# Fitting a nanobody to an exposed hydrophobic patch on regX3

How do you cover a greasy patch of helix while still satisfying the polar groups around it? That is the problem at this site on the sensory transduction protein regX3 from Planctomycetia, where leucines and phenylalanines lie beside an asparagine and an open stretch of loop backbone. All the structures and binding outcomes here are computed, and none has been measured.

The target sequence: MTHILVAEDSFALANLLDFVLKSAGFEVDLRRTGGAALKAGMERSYDLILLDQQMPLLTGVGVIEALRTDGPNQSTPIFLCTAKTHELDLEDIQGRLAVTDIFHKPFSPKNLVERLKTAIPVAANG

Our starting nanobody: QVQLQESGGGLVQAGGSLRLSCAASGNTSNIYLMGWYRQAPGKERELVASITTDGITLYADSVKGRFTISRDNAKNTVYLQMNSLKPEDTAVYYCAAIEVRFTPDGFLFDGVKQYWGQGTQVTVSS

Here is the predicted structure of the unmutated complex.
């Protein structure tokens, strides 16, 4: 079972993502703050981490910086979601922080699942 | 604005059944997902069951095979049939609805809103 950490501070979007991902067969750990997401990502490894950028106190980029420095998720695929890509240094985020993809909001639930499955191999074919 | 009105809670002996109802009113045209969450004393609110407008369902593992969610789109009403009730099912049950607003070119996270009912108590005695 593929296990995903999701950080999203909006109740509505967090619950929608939880439904969409669990319906697609993922196991989901959902956290509603950057701090809670960081704690979860320091305590165990995940197959993928999906982070909203716009969270109070600790942003998605802030969580990624910490996770890449220490703990069991230093190389875990990370997807960053944002409505405001113009506020980010994309070359730094993708290069230095090794972010797998940046999702521009909005996006469809079906397309989200498809892109995540592409990033997480299900089985190896020789 | 969407309003949710719950009914059907009460006291029942273990092994018994209850049927919860939740009617949505107001601007319901964009309600995508409806469902039930529950919260026992001293515990966090957890998903019980959810259903989309086209009938796709998700159940918590603890209720699979015992609970059935259904939806009457004409009445904007969701039902939770709870069979084989156990004392650990004792909780306040909250109806929830997720509104998603779609644009022709994509989906806006700004259009994702969640509404909660006031909750209905379910108590299962041994």
């Amino acid at each position: 079972m593929t296990h995903i950490l999701v950080a999203e501070d909006s109740f509505a979007l967090a619950n929608l993502l939880d439904f969409v991902l669990k319906s697609a067969g993922f196991e989901v750990d959902l956290r509603r703050t950057g701090g809670a997401a960081l704690k979860a990502g320091m305590e165990r490894s995940y197959d993928l981490i999906l982070l909203d950028q716009q969270m109070p106190l600790l942003t998605g980029v802030g969580v990624i910086e910490a996770l890449r420095t220490d703990g069991p998720n230093q190389s875990t695929p990370i997807f960053l979601c944002t409505a405001k890509t113009h506020e980010l240094d994309l070359e730094d985020i993708q290069g230095r922080l090794a972010v797998t993809d940046i999702f521009h909001k909005p996006f469809s639930p079906k397309n989200l699942v498809e892109r995540l499955k592409t990033a997480i191999p299900v089985a190896a074919n020789g | 604005q969407v309003q949710l009105q719950e009914s059907g809670g009460g006291l029942v002996q273990a092994g018994g059944s209850l049927r919860l109802s939740c009617a949505a009113s107001g601007n319901t045209s964009n309600i995508y997902l409806m469902g039930w969450y529950r919260q026992a004393p001293g515990k966090e609110r957890e998903l019980v069951a959810s259903i989309t407008t086209d009938g796709i369902t998700l159940y918590a593992d603890s209720v699979k095979g015992r609970f059935t969610i259904s939806r009457d789109n004409a009445k904007n009403t969701v039902y939770l049939q709870m069979n084989s009730l156990k004392p650990e099912d004792t909780a306040v049950y909250y109806c929830a609805a997720i509104e998603v607003r779609f644009t022709p070119d994509g989906f806006l996270f700004d259009g994702v809103k969640q509404y909660w009912g006031q909750g209905t108590q379910v108590t299962v005695s041994s």

Residues are numbered sequentially along each chain, with no antibody scheme. At the start, binder L33, S50, T52, I56 and L58 surround the target's helical F19. CDR3 covers target A12, L13, N15 and L16 and reaches the target loop from P106 to S108. Both chains have an F107, so I will always say which I mean. We compare each mutant with the parent, the best design so far.

## CDR2 and target F19

We begin with S50K in CDR2, and the predicted effect is strongly negative. The parent's serine rests against target F19, while the mutant cannot be placed with confidence. Plausibly, a long, charged lysine finds neither room nor enough water beside that ring.

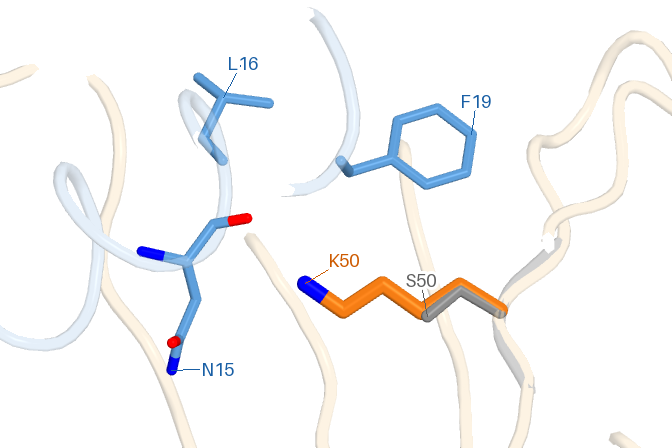
S50K overlaid on the parent's pose near target N15, L16 and F19, with the old side chain gray, the new one orange and target residues blue. Only one of the repeated predictions is pictured each time, with dashes for its possible hydrogen bonds; the text follows the consensus of the predictions, so the two can differ.

For L58W, also in CDR2, the predicted effect is negative. Leucine lies against target F19 and K22. We have no reliable pose for the tryptophan, but its broad, rigid ring may fit that spot less easily.

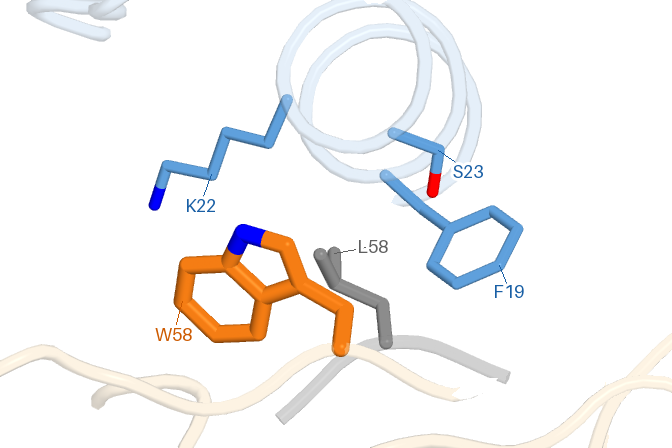
L58W beside target F19, K22 and S23.

## CDR3 and its neighbors along the helix and loop

Now combine I56Y in CDR2 with I98L, V100I and F109W in CDR3. The predicted effect is large and negative. In the parent, I56 meets target F19, I98 meets target N15 and L16, V100 also meets that leucine, and F109 spans target L13 and F107. Added bulk may disturb this packing, but with four substitutions and an uncertain pose, we cannot single one out.

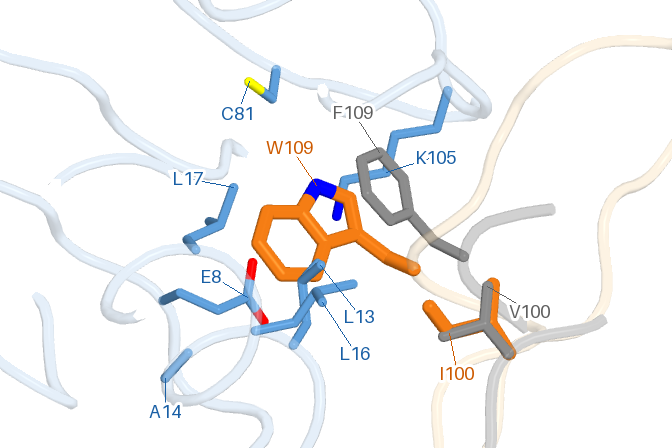
F109W and V100I overlaid on the parent's pose, with target residues including L13, L16 and L17.

Take I56V in CDR2 with F107L, L108I and Q114Y in CDR3, and the predicted effect is strongly negative. Binder F107 originally packs along the target loop and shares a backbone hydrogen bond with target F107, while binder L108 touches target P106. Binder Q114 hydrogen-bonds to target N15, a geometry tyrosine might struggle to reproduce, and valine offers target F19 less surface. These remain guesses, since no dependable pose emerges.

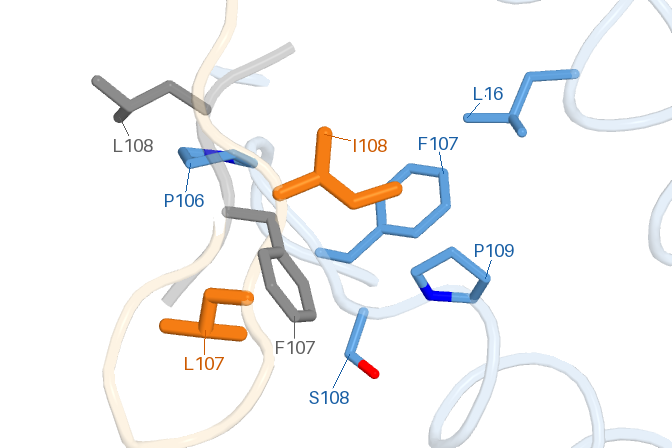
Binder F107L and L108I near target L16, P106, F107, S108 and P109.

The adjacent CDR3 substitutions G106K and F107W have a strongly negative predicted effect. The parent's glycine only grazes target P106, next to the phenylalanine that holds the target loop. The mutant's placement is unresolved. Glycine may permit a turn that lysine resists, or tryptophan may crowd the loop.

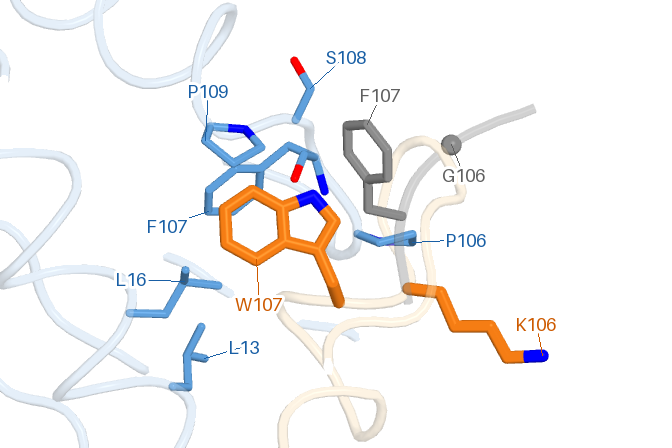
Binder F107W and G106K overlaid on the parent's pose, with target L13, L16 and P106 through P109.

With L33Y in CDR1 and L58G in CDR2, the predicted effect is again large and negative. Both leucines touch target F19, and L58 also reaches target K22. Lacking a trustworthy pose, I can only suggest that enlarging one wall around the ring while removing another spoils the fit.

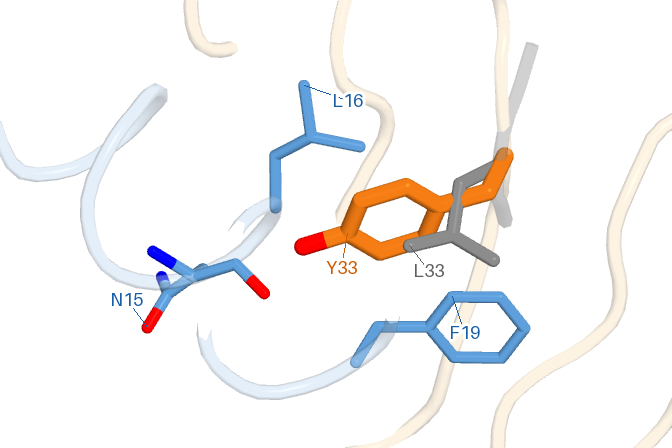
L33Y overlaid on the parent's pose beside target N15, L16 and F19.

Next come T52S in CDR2 and F109L in CDR3. The predicted effect is positive, and this mutant becomes the parent. Serine keeps threonine's contact with target F19, but L109 gives up target L13 and F107 and finds no stable partner. Meanwhile, binder L108 gains packing against target L16 and a backbone hydrogen bond to target F107, and binder Q114 reaches target F11. CDR3 appears to settle differently, which may repay the loss, although either substitution could be responsible for the gain.

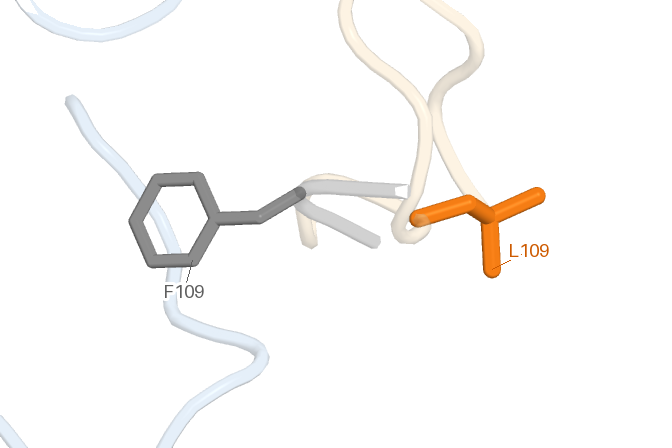
F109L with the old binder overlaid on the new pose, and no target residue near enough to draw.

## The rim around target F19 and the flanks of CDR3

On this parent we make S52Y and L58I in CDR2, plus G106K and K113L in CDR3. The predicted effect is strongly negative. Binder S52 and L58 both lie against target F19, whereas G106 merely brushes target S108 and P109, and K113 brushes target A12. Tyrosine could overfill the serine's space, but there is no reliable pose to check.

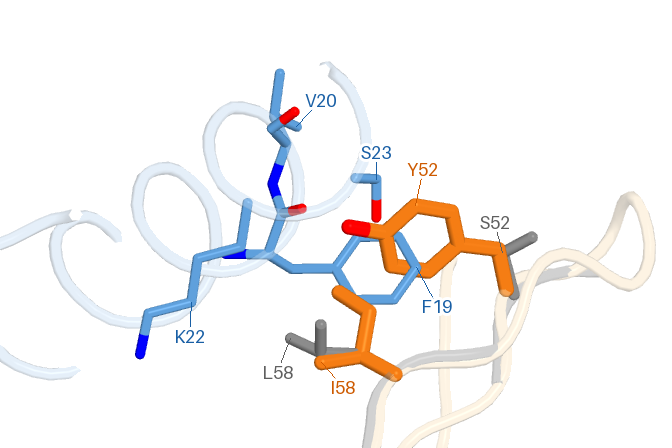
L58I and S52Y overlaid on the parent's pose near target F19, V20, K22 and S23.

A large negative predicted effect also follows S52T and L58I in CDR2 with V100I and G106V in CDR3. The parent's contacts at stake are mainly with target F19, K22 and L16, and the mutant's are uncertain. All four new side chains branch next to the backbone, which restricts their conformations and might matter most where glycine stood.

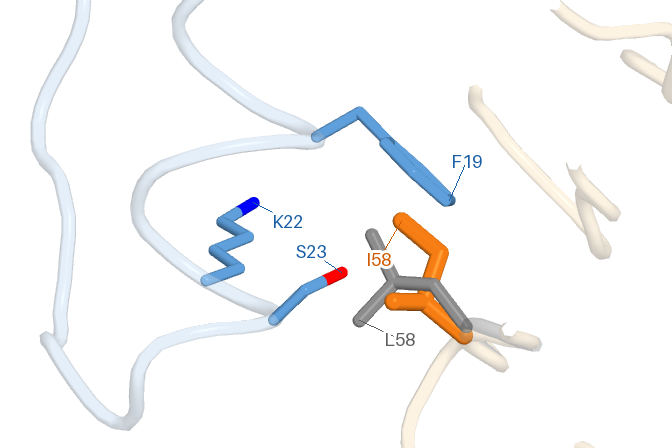
L58I overlaid on the parent's pose beside target F19, K22 and S23.

Consider four aromatic substitutions: I56F in CDR2, and G106Y, L108Y and K113F in CDR3. Their predicted effect is strongly negative. F56 only skims target F19 and S23, Y106 finds no lasting contact, and F113 remains marginal at target A12. Y108 packs against target P106 and F107 but loses leucine's contacts with target L16 and P109. The backbone hydrogen bond passes to binder L109, which now touches target F107 and P109, and the two F107 residues part. The extra rings seem to shift the loop while adding little packing.

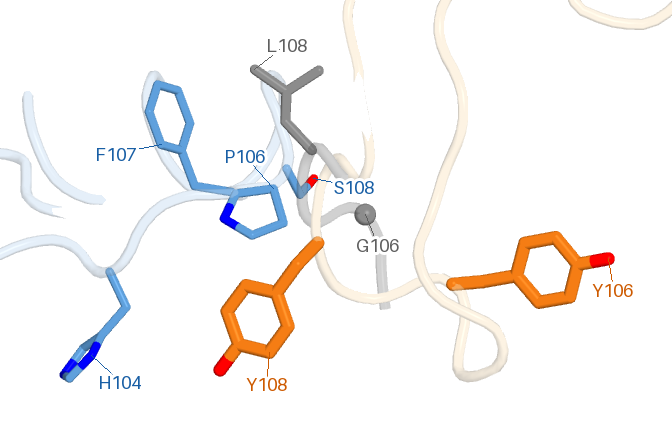
L108Y and G106Y near target H104, P106, F107 and S108, with the old binder overlaid on the new pose.

Within CDR2, S52T together with I56G gives a strongly negative predicted effect. Threonine still touches target F19, but glycine loses the contact that isoleucine makes there. Uncovering the ring is a reasonable explanation, though the return to threonine may contribute.

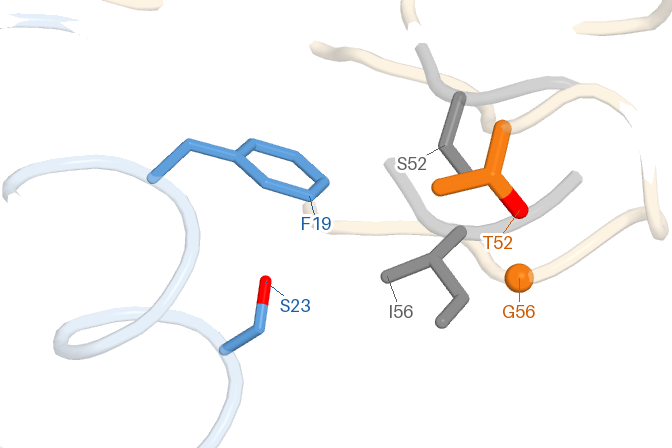
S52T and I56G beside target F19 and S23.

Pair L33F in CDR1 with I56Y in CDR2, and the predicted effect is large and negative. In this parent, L33 touches target L16 and F19, and I56 also rests on that phenylalanine. The mutant has no convincing placement. Perhaps aliphatic side chains follow the target ring's contours better than further rigid rings do.

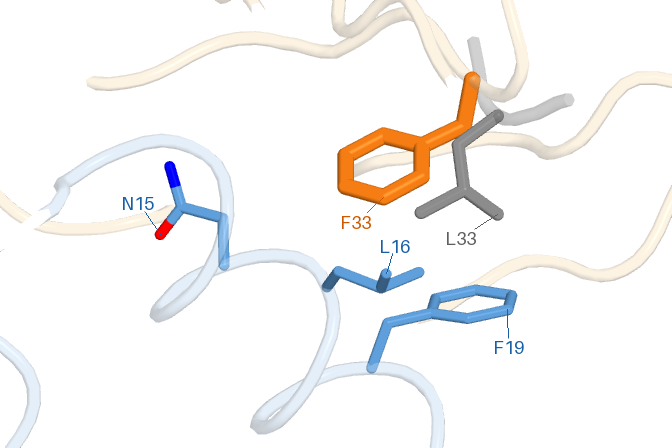
L33F near target N15, L16 and F19.

## The surface from target A12 to P109

For S50V in CDR2 with V112W in CDR3, the predicted effect is negative. V50 preserves the contact with target F19. W112 keeps target A12 and L13 but loses L16, while binder V100 also leaves that leucine and binder L108 leaves target P109. The tryptophan may be propping CDR3 away from the surface, though it is not tested alone.

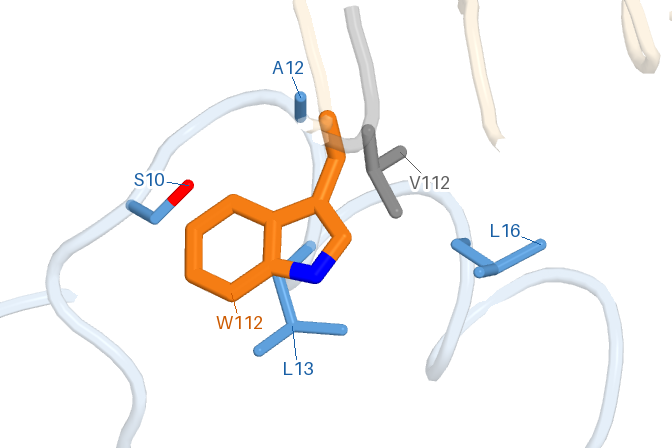
V112W beside target S10, A12, L13 and L16.

Now we put Y32W in CDR1 together with I98Y, F102R and L109F in CDR3. The predicted effect is positive, and all four pass into the new parent. Where Y32 touches only target L16, W32 adds target F19 and V20. Y98 extends from target N15 to A12 and L16 and hydrogen-bonds to the asparagine, a good match for a mixed polar and greasy surface.

The restored F109 now contacts target L13, L16, L17, V20, F107 and P109, and bonds to the backbone of target F107. There are losses too: R102 gives up target P109, binder V100 and L108 leave target L16, and the two F107 residues separate. The broader aromatic packing probably outweighs these, but we cannot divide the credit.

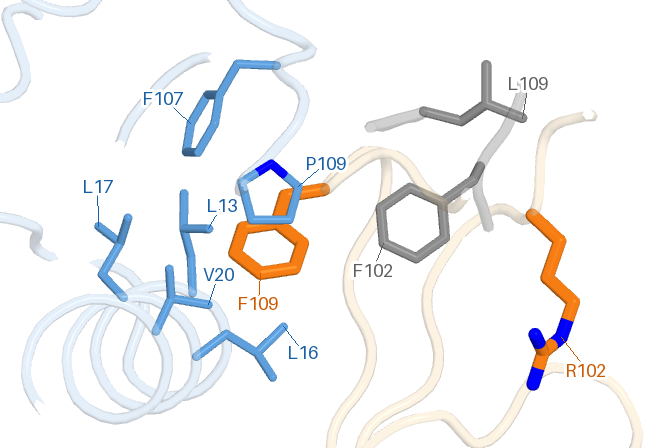
L109F and F102R with target L13, L16, L17, V20, F107 and P109, the old binder overlaid on the new pose.

D110I and V112I, both in CDR3, have a negative predicted effect. I110 touches target P106 just as aspartate does, and I112 adds target L13 to valine's contacts with target A12 and L16. The contacts do not explain this result.

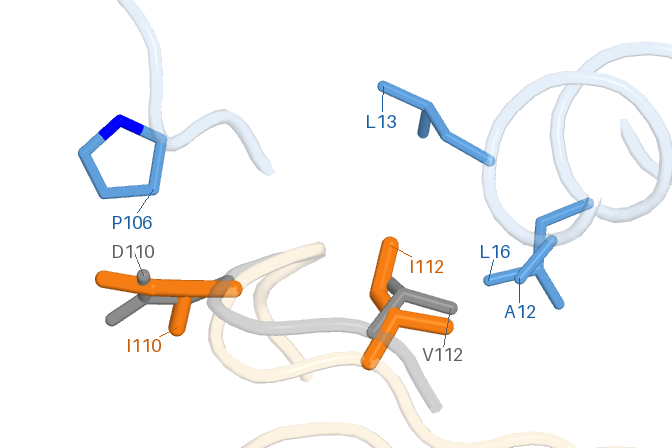
V112I and D110I near target A12, L13, L16 and P106.

Take binder F107I alone, in CDR3. Its predicted effect is positive, so it joins the parent. Both side chains rest on target P109, and the unchanged partner leaves the cause open. A compact isoleucine may sit more comfortably against the proline in this arrangement of CDR3.

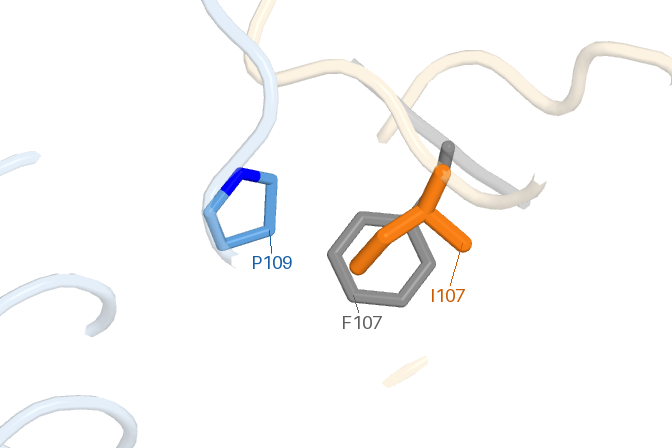
Binder F107I beside target P109.

With W32H and L33I in CDR1, and Y98R and I107M in CDR3, the predicted effect is strongly negative. The parent's W32 and L33 cover target L16 and F19, Y98 bonds to target N15, and I107 meets target P109. The mutant cannot be positioned reliably. Histidine offers less hydrophobic surface and arginine brings charge to a largely nonpolar face, so either could contribute, as could the other two substitutions.

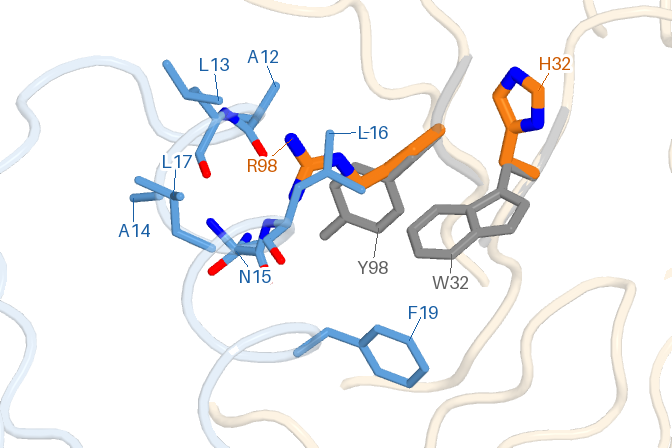
Y98R and W32H overlaid on the parent's pose, with target residues including A12, N15, L16 and F19.

## The whole interface

The best design overall is the parent that emerges from F107I, and its predicted binding is far better than the starting nanobody's. It carries Y32W, T52S, I98Y, F102R and F107I, with position 109 back at phenylalanine.

Its sequence: QVQLQESGGGLVQAGGSLRLSCAASGNTSNIWLMGWYRQAPGKERELVASISTDGITLYADSVKGRFTISRDNAKNTVYLQMNSLKPEDTAVYYCAAYEVRRTPDGILFDGVKQYWGQGTQVTVSS

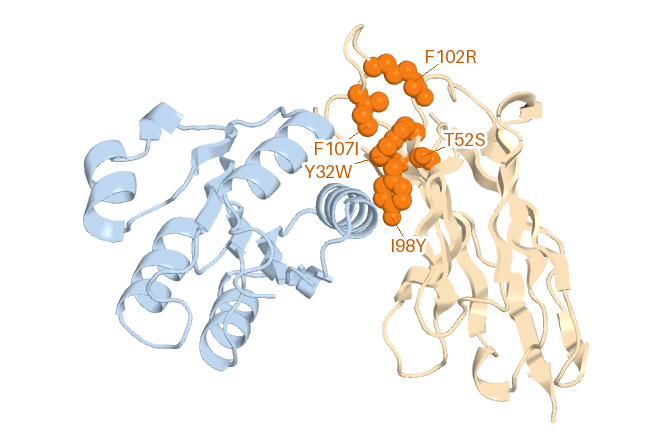
The final complex, with the target pale blue, the binder pale orange and side chains that differ from the start as orange spheres.

So what does this target want? Around target F19, the predictions favor small serines at binder 50 and 52, aliphatic side chains at 33, 56 and 58, and a broad ring at 32 that also covers target L16 and V20. At target N15, they favor hydrogen-bonding partners, here binder Y98, Q114 and framework Y37. Binder V100 and V112 supply compact packing on target L16, while Q114 and framework W116 cover target F11.

Between helix and loop, the favored design places F109 against both, with a backbone hydrogen bond to target F107. Binder I107, L108 and D110 line the stretch from target P106 to P109. Remember that F109's value seems to depend on its neighbors, and that only F107I shows a predicted gain on its own.

The predictions argue against lysine at binder 50 and tryptophan at 58. Less directly, because the substitutions come in groups, they discourage rings at 33, 52, 56 and 112, glycine at 56 or 58, and replacing G106. They favor large rings at the few positions where one ring can span several target residues, with smaller side chains fitted closely around them.